The target is the flagellar protein FliT from Larsenimonas rhizosphaerae.

Target sequence: MNDVEKSYQALVRITNSVLDAADNEDMERLAALRTQHDDAIQAVKAADEAAGTDAEFPDKARVLAFLIAKNEQIAVLLNQNKDHLTRESTRQQQQGKAQKAYLSQSI

Starting antibody Fv, with heavy and light chains each numbered sequentially: VH: EVQLVESGAEVVKPGASVKMSCKASGYNFTIYSMHWIKQTPGQGLEWIGAIYPGNGETSYTQKFKVKATLTSDKSSSTAYMQLSSLTSEDSAVYFCARPWTRNYGLFAYWGQGTSVTVSS VL: DIVMTQSPASLTVSLGQRATISCRASKSLLAFWMNYLHWYQQRPGQPPKLLIYLASQLASGVPARFNGSGSGTDFTLNIHPVEEEDAATYYCQHGVDLPLTFGSGTKLEIK

Backbone model:
């Protein structure tokens, strides 16, 4: 598995962890995952920049669509499921929007 | 605590219809799909279909498209399944079930089951 | 439809020994670097309970003596050491696409 594919795999894994923590309303875990999520996003950006269009990653478009949908689910869950907002819930929602914008451009 | 509470057992005659309920509590009913699963001794577990209460969309296994109708009521957080034109083959226990947000196509929470007996 | 084939249909195991249950899918369950294969335990008179998800991940509260493995089309549930409370029927189920389908079940008995 090449570096681009590895970076996207790591991002998928951490994105699912964030969804799990949000689903369980586990704000301590959401806070703990923030750095890992940021790091995974930066690793994807770095790997995309280094590889350009040369990487063998045939499912990339499908993986991008998956990640966009999952970030939308995170935003919806954190926004609709609570009558109150916490600093971490708002930060995760904003981070998801930024990630979606980047990923949408990469298609 | 997530809970799914199903309506009580039904004894019905062939050709009739039955409508069962699954009342959800402990979560936002509109952001998770609700699934229905049939259990019989000879055929095990069969996925019937799902409804997404947020927009009312449904999906069915082909076998059940005519047999089952899934609906929901957001204001009471209740999902419904109606079975029509009942035969002895419809005698079973029917479960409602809900996935996690990540879904994965799995069933994390289950109702206690509604027993339907079709007898002449 | 994806056909899920479980074996054996029933299994009798001595207390403390290993129980091994197989599940085979007619199509690969691997997507997004995850195997969409789940295991359920159903005790008599109860609904199924999620046991293992994504082939190998233990659901919350499930003891470590349960172990899931496999990839693609071939999957295994191992229980070691088997305890009396493990007497139940076990189902595999795929989550790849609709319709969702289950294996036919494996009844585990403890002698």
């Amino acid at each position: 598995m090449n570096d681009v594919e590895k970076s996207y795999q790591a991002l998928v894994r951490i994105t699912n962890s964030v969804l799990d923590a949000a689903d369980n309303e586990d704000m301590e875990r959401l806070a703990a995952l923030r750095t890992q999520h940021d790091d995974a996003i930066q690793a994807v950006k770095a790997a995309d920049e280094a590889a350009g269009t040369d990487a063998e990653f045939p499912d990339k478009a499908r993986v991008l669509a998956f990640l966009i949908a999952k970030n939308e689910q995170i935003a919806v869950l954190l926004n609709q499921n609570k009558d109150h907002l916490t600093r971490e819930s708002t930060r995760q929602q904003q981070q998801g929007k930024a990630q979606k914008a980047y990923l949408s451009q990469s298609i | 605590e997530v809970q799914l509470v199903e309506s009580g057992a039904e004894v019905v005659k062939p050709g009739a219809s039955v409508k069962m309920s699954c009342k959800a509590s402990g979560y936002n009913f509109t952001i998770y799909s609700m699934h229905w699963i049939k259990q019989t001794p000879g055929q095990g577990l069969e996925w019937i279909g799902a409804i997404y209460p947020g927009n009312g969309e449904t999906s069915y296994t082909q076998k059940f498209k005519v047999k089952a109708t899934l609906t929901s009521d957001k204001s009471s957080s209740t999902a419904y399944m109606q079975l029509s034109s009942l035969t002895s083959e419809d005698s079973a226990v029917y479960f409602c079930a809900r996935p996690w947000t990540r879904n994965y196509g799995l069933f994390a929470y289950w109702g206690q089951g509604t027993s339907v007996t079709v007898s002449s | 439809d994806i056909v899920m084939t479980q074996s054996p249909a029933s299994l009798t195991v001595s207390l403390g020994q290993r129980a091994t249950i197989s599940c085979r899918a007619s199509k690969s369950l691997l997507a997004f670097w995850m195997n969409y294969l789940h295991w359920y335990q159903q005790r008599p008179g109860q609904p199924p309970k999620l046991l293992i998800y994504l082939a190998s991940q233990l659901a919350s509260g499930v003891p470590a003596r349960f172990n899931g493995s496999g990839s693609g089309t071939d999957f295994t549930l191992n229980i070691h050491p088997v305890e009396e409370e493990d007497a139940a029927t076990y189902y595999c189920q795929h989550g790849v696409d609709l319709p969702l389908t289950f294996g036919s079940g494996t009844k585990l008995e403890i002698k």

Every structure and effect described here is a computed prediction, and none has been confirmed by experiment.

The first step is heavy I31M/R102K, and this binder is predicted to hold FliT less avidly than the starting design. In CDR-H3, R102 lies against the target's N16, L19 and D20, forming a salt bridge with D20, while I31 in CDR-H1 only grazes FliT L77 and Q80. Lysine keeps the charge but lacks arginine's flat guanidinium group, which may matter. The variant cannot be placed reliably, however, and neither change is tested alone.

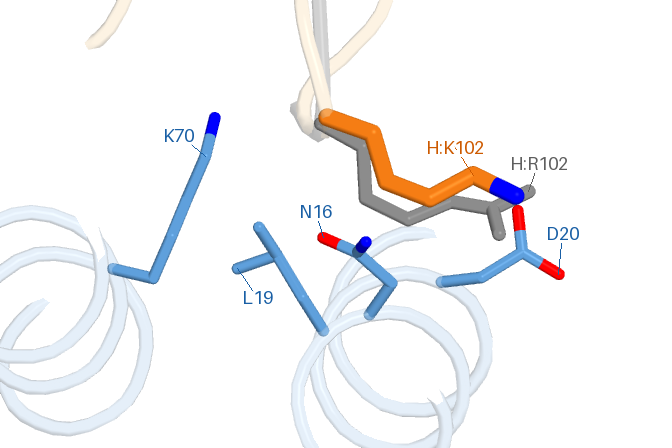
Heavy R102K near FliT N16, L19, D20 and K70, with the old side chain gray, the new one orange and target residues blue. Here and below, any dashes link polar atoms that lie close in one sampled model; the discussion ignores those that don't recur across predictions.

With heavy R102F and light M34Y, the predicted grip loosens. Phenylalanine cannot make the salt bridge to FliT D20, and tyrosine adds bulk in CDR-L1 where M34 just brushes the target's V12, N16 and F66. Either could be responsible, and the binding mode is left uncertain.

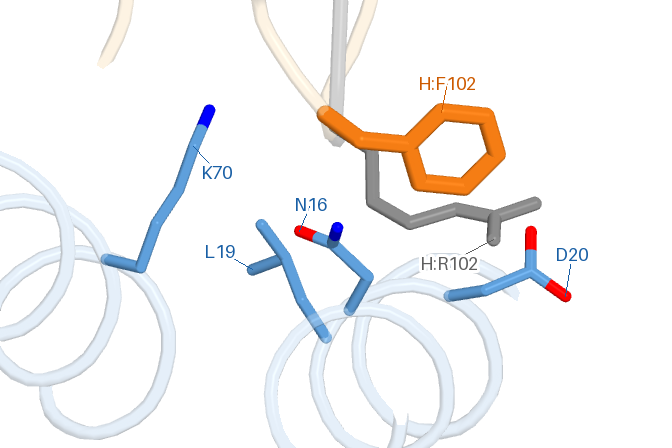
Heavy R102F beside FliT N16, L19, D20 and K70.

Modeling suggests that heavy Y104F with light D97N loses affinity, and no dependable pose emerges. Y104 in CDR-H3 hardly reaches FliT N16, and D97 in CDR-L3 has no lasting contact with the target, so the contacts do not explain this result.

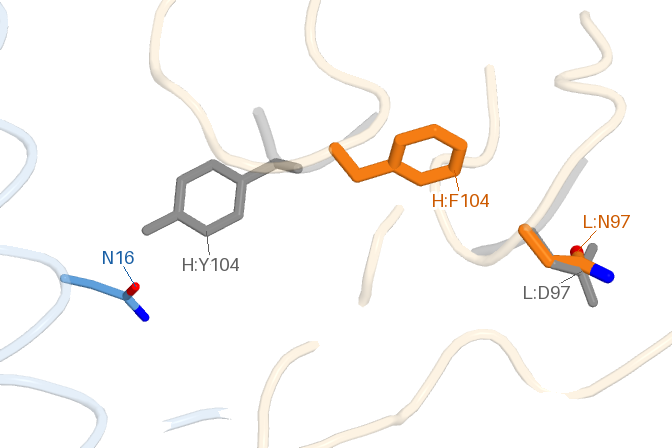
Heavy Y104F and light D97N, laid onto the earlier design's pose, with FliT N16.

Heavy T101H should bind less avidly, according to the prediction. T101 in CDR-H3 rests against FliT D23 and hydrogen-bonds to it. The variant has no convincing placement, perhaps because an imidazole ring is too large to stand in for a short hydroxyl side chain.

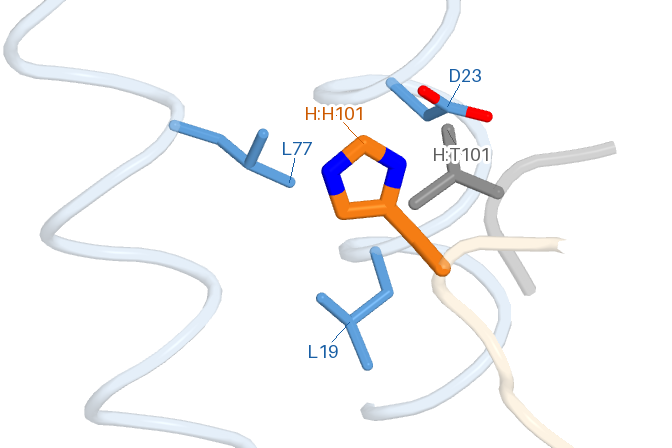
Heavy T101H with FliT L19, D23 and L77.

The modeled grip of heavy Y104T loosens, and its pose is unresolved. Since the tyrosine makes so little contact with FliT N16, I suspect it helps support the loop in a way threonine cannot.

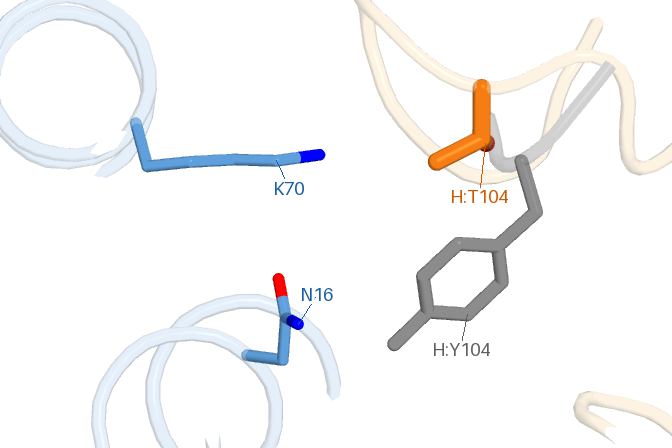
Heavy Y104T near FliT N16 and K70.

With heavy I31R/T101S, modeling suggests a large gain in affinity, and this becomes the working design. Where isoleucine merely skimmed the surface, R31 forms a salt bridge with FliT E25, lies along E25 and L77, and hydrogen-bonds to N81 and the A22 backbone. A long, positive side chain seems well matched to this acidic patch. At position 101, serine hydrogen-bonds to the target's D20, whereas threonine engaged D23.

The neighboring heavy residues rearrange too. R102 now forms its salt bridge with FliT D23, Y32 moves its hydrogen bond from D23 to N24, and N103 gains one to the N16 backbone. This step alone cannot divide the credit between the two changes.

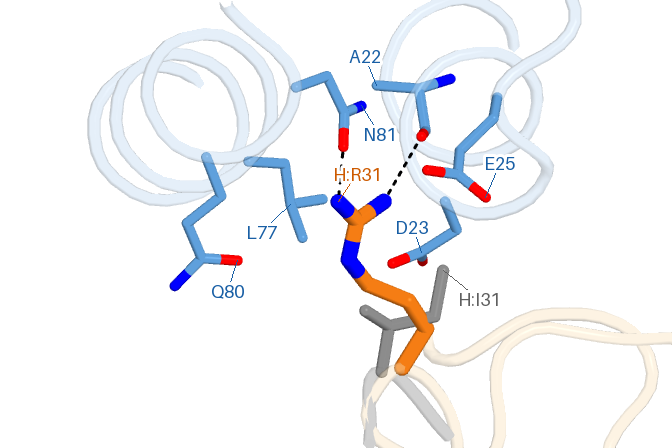
Heavy I31R with FliT A22, D23, E25, L77, Q80 and N81, the old binder laid onto the new pose.

The binder with heavy R31L is expected to bind less avidly than the working design. Leucine touches FliT Q80 but gives up the salt bridge and hydrogen bonds of arginine. Heavy S101 and Y104 gain hydrogen bonds to the target's D23 and D20, while heavy Y32 loses its bond to N24. Because S101 is retained, this comparison shows that the arginine itself contributes, probably through its charge and reach.

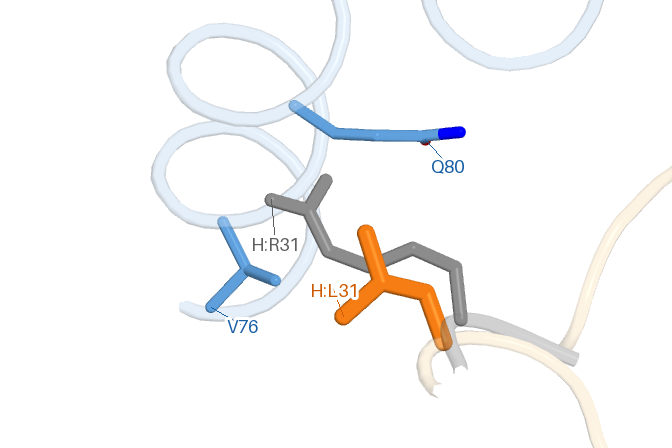
Heavy R31L with FliT V76 and Q80, the old binder laid onto the new pose.

With heavy W100Q and light M34W, the computed grip loosens sharply and the pose becomes unreliable. W100 in CDR-H3 only brushes FliT N24, and M34 is similarly marginal at V12 and N16. Losing a ring from one loop or crowding the other could disturb their shapes, but the contacts offer no clear answer.

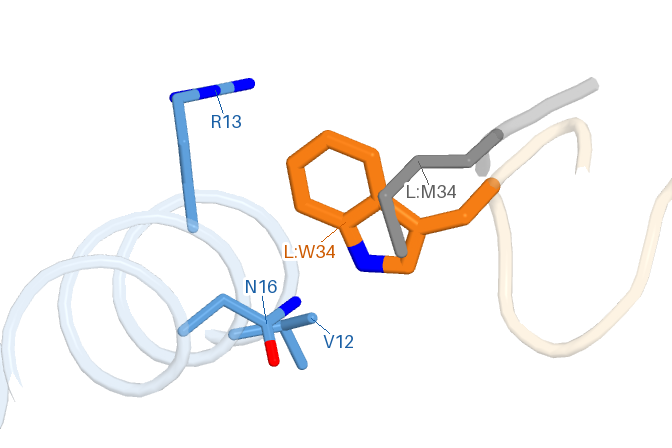
Light M34W beside FliT V12, R13 and N16.

Modeling suggests that heavy R31H/R102F loses a great deal of affinity, with no trustworthy placement. The arginines form salt bridges with FliT E25 and D23, respectively, and neither a mostly neutral histidine nor phenylalanine is a likely substitute. Their separate costs are unknown.

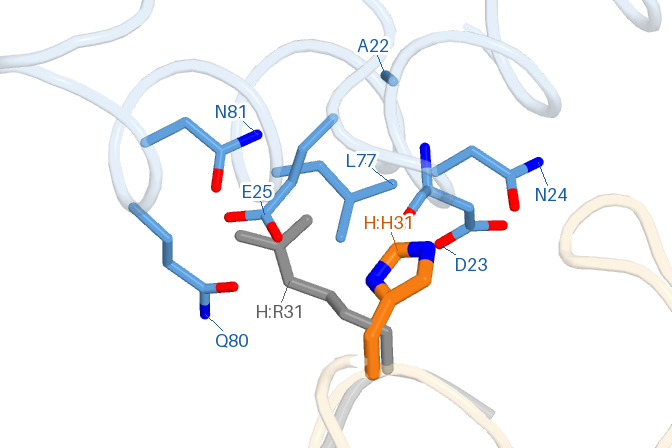
Heavy R31H, laid onto the earlier design's pose, with FliT A22, D23, N24, E25, L77, Q80 and N81.

Heavy S101G/R102K is predicted to bind far less avidly, again without a settled pose. Glycine removes the hydroxyl that bonds to FliT D20 and may make the loop floppier. Lysine may also fit less well than arginine against the target's L19 and D23, so either change could contribute.

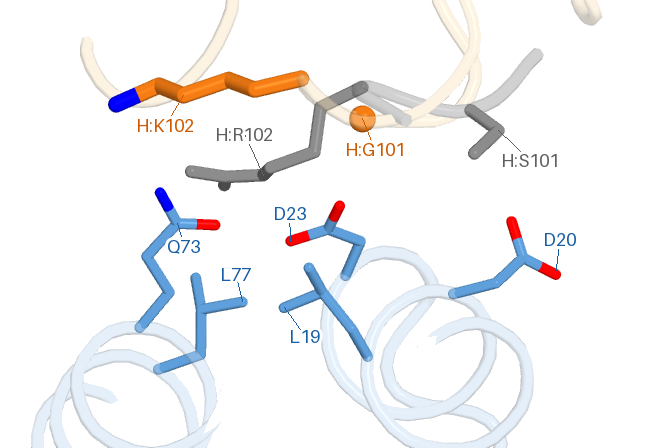
Heavy S101G/R102K with FliT L19, D20, D23, Q73 and L77.

The predicted grip of heavy Y104R loosens greatly, and the model cannot position it with confidence. Y104 sits at the fringe of FliT N16 and D20, yet offering that aspartate a positive charge does not help. Together with the threonine and phenylalanine variants, this hints that tyrosine has a role its slight contacts do not reveal.

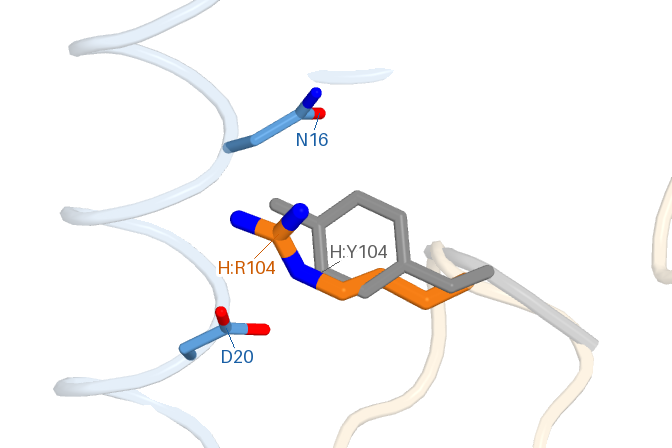
Heavy Y104R, laid onto the earlier design's pose, with FliT N16 and D20.

Modeling suggests that heavy Y32F gains affinity, and it is carried forward. Tyrosine in this CDR-H1 position leans on FliT D23 and hydrogen-bonds to N24, whereas phenylalanine simply rests against both. Light W33 also loses touch with the target's M1. The contacts do not account for the gain, though the hydroxyl may cost more to desolvate than its bond returns.

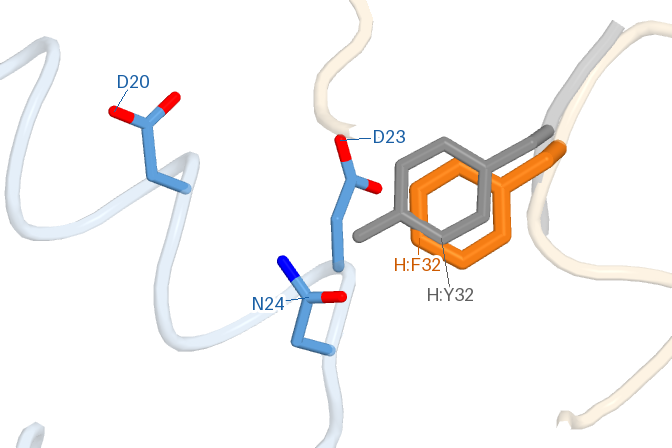
Heavy Y32F with FliT D20, D23 and N24.

The binder with heavy N103W and light W33R should bind much less avidly in the model, which finds no credible pose. N103 in CDR-H3 hydrogen-bonds to FliT D20, K70 and the N16 backbone, a network that bulky tryptophan is unlikely to reproduce. W33 in CDR-L1 bonds to the target's E5 and nestles among Y8, Q9, V12, F57 and V63, a largely nonpolar site that seems ill suited to arginine. Both are plausible causes.

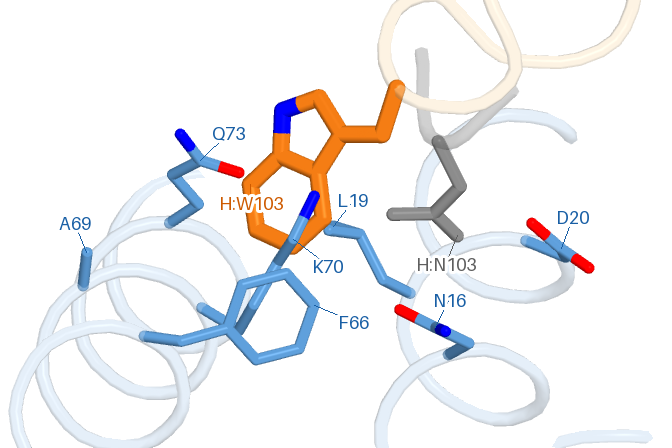
Heavy N103W, laid onto the earlier design's pose, with FliT N16, L19, D20, F66, A69, K70 and Q73.

With heavy N28T/F32L, the modeled grip tightens, and both changes join the working design. In CDR-H1, T28 keeps the hydrogen bond that asparagine made to FliT E25 and adds one through its backbone. L32 stays against the target's D23 but no longer reaches N24. Heavy R31 and S101 now also press against D23, and heavy W100 against D20. The smaller leucine may let the loops settle closer, although its effect cannot be separated from the threonine's.

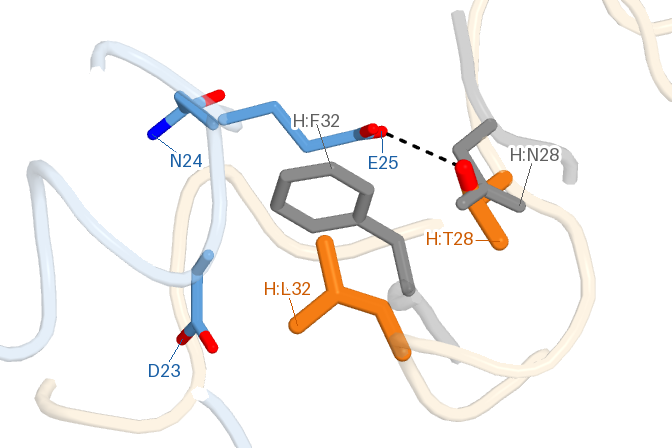
Heavy N28T/F32L with FliT D23, N24 and E25.

Modeling suggests that heavy Y27E with light F32L loses much of its affinity, and the pose shifts. Y27 in CDR-H1 grazes FliT E25, while glutamate makes no stable contact, possibly because the like charges repel. In CDR-L1, F32 covers the target's R62, V63 and F66, but leucine loses R62. Heavy N103 gains a hydrogen bond to N16, yet the heavy T28 backbone bond and the new packing of heavy W100 and S101 all disappear. Either change could drive this.

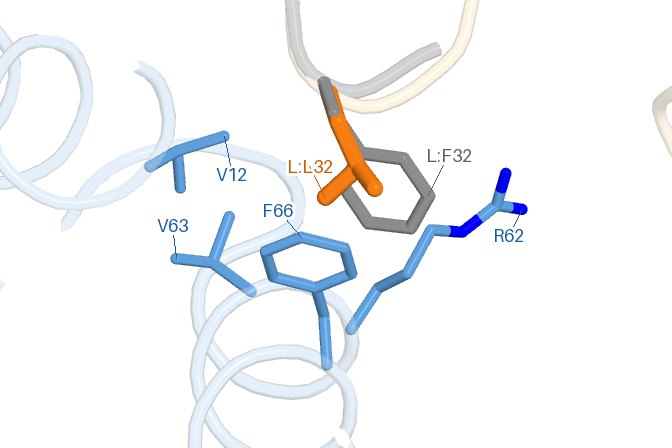
Light F32L with FliT V12, R62, V63 and F66.

Heavy W100F is predicted to bind about as avidly as the working design, which stays unchanged. Phenylalanine lies against FliT D20 and keeps the backbone hydrogen bond to N24, just as tryptophan does, so the smaller ring appears sufficient. Heavy R98 gains a bond to the target's N24, while heavy T28 loses its backbone bond to E25.

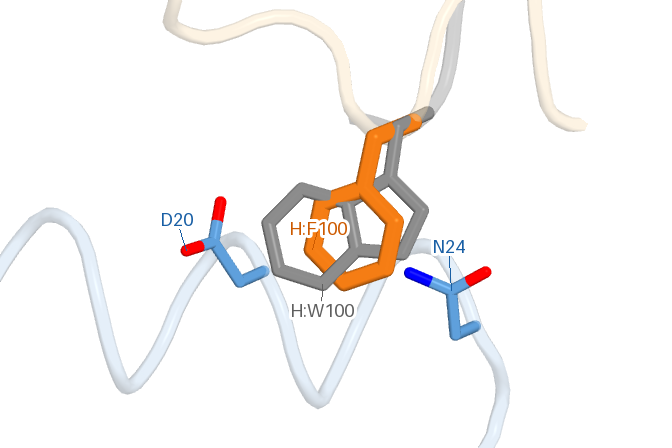
Heavy W100F with FliT D20 and N24.

The best design overall carries heavy N28T/I31R/Y32L/T101S with the original light chain. It has a confidently modeled interface and is predicted to bind far more strongly than the start.

Its sequence: VH: EVQLVESGAEVVKPGASVKMSCKASGYTFTRLSMHWIKQTPGQGLEWIGAIYPGNGETSYTQKFKVKATLTSDKSSSTAYMQLSSLTSEDSAVYFCARPWSRNYGLFAYWGQGTSVTVSS VL: DIVMTQSPASLTVSLGQRATISCRASKSLLAFWMNYLHWYQQRPGQPPKLLIYLASQLASGVPARFNGSGSGTDFTLNIHPVEEEDAATYYCQHGVDLPLTFGSGTKLEIK

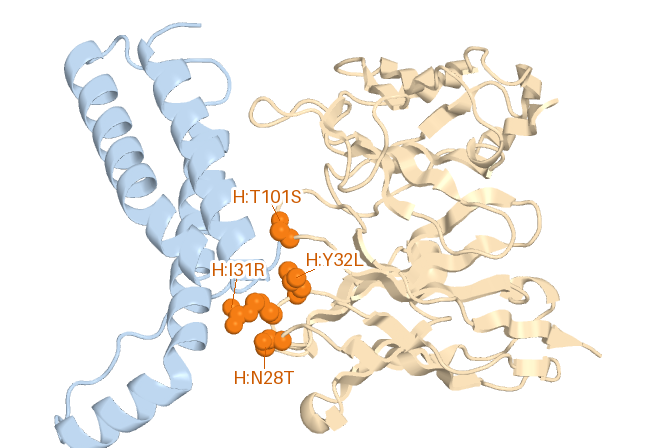
The whole final complex, with FliT pale blue, the binder pale orange and side chains that differ from the start as orange spheres.

The predictions favor a heavy chain that meets FliT's acidic D20, D23 and E25 with arginines and compact hydrogen-bonding groups. That means arginine at heavy 31 and 102, threonine at 28, serine at 101 and asparagine at 103. R31 has the most direct support, although in the final model it lies against D23 and E25 without its earlier salt bridge. Heavy 32 does well with a nonpolar side chain, heavy 100 accepts tryptophan or phenylalanine, and heavy 104 is best left as tyrosine, which ends up hydrogen-bonded to the target's D20. On the light chain, aromatic F32 and W33 cover the more hydrophobic surface around FliT Y8, V12, F57, V63 and F66.

The clearest things to avoid are leucine at heavy 31, histidine at heavy 101, and threonine or arginine at heavy 104. Paired changes also caution, less decisively, against replacing heavy R102 or N103, putting an acid at heavy 27, enlarging light M34, or giving up the rings at light 32 and 33.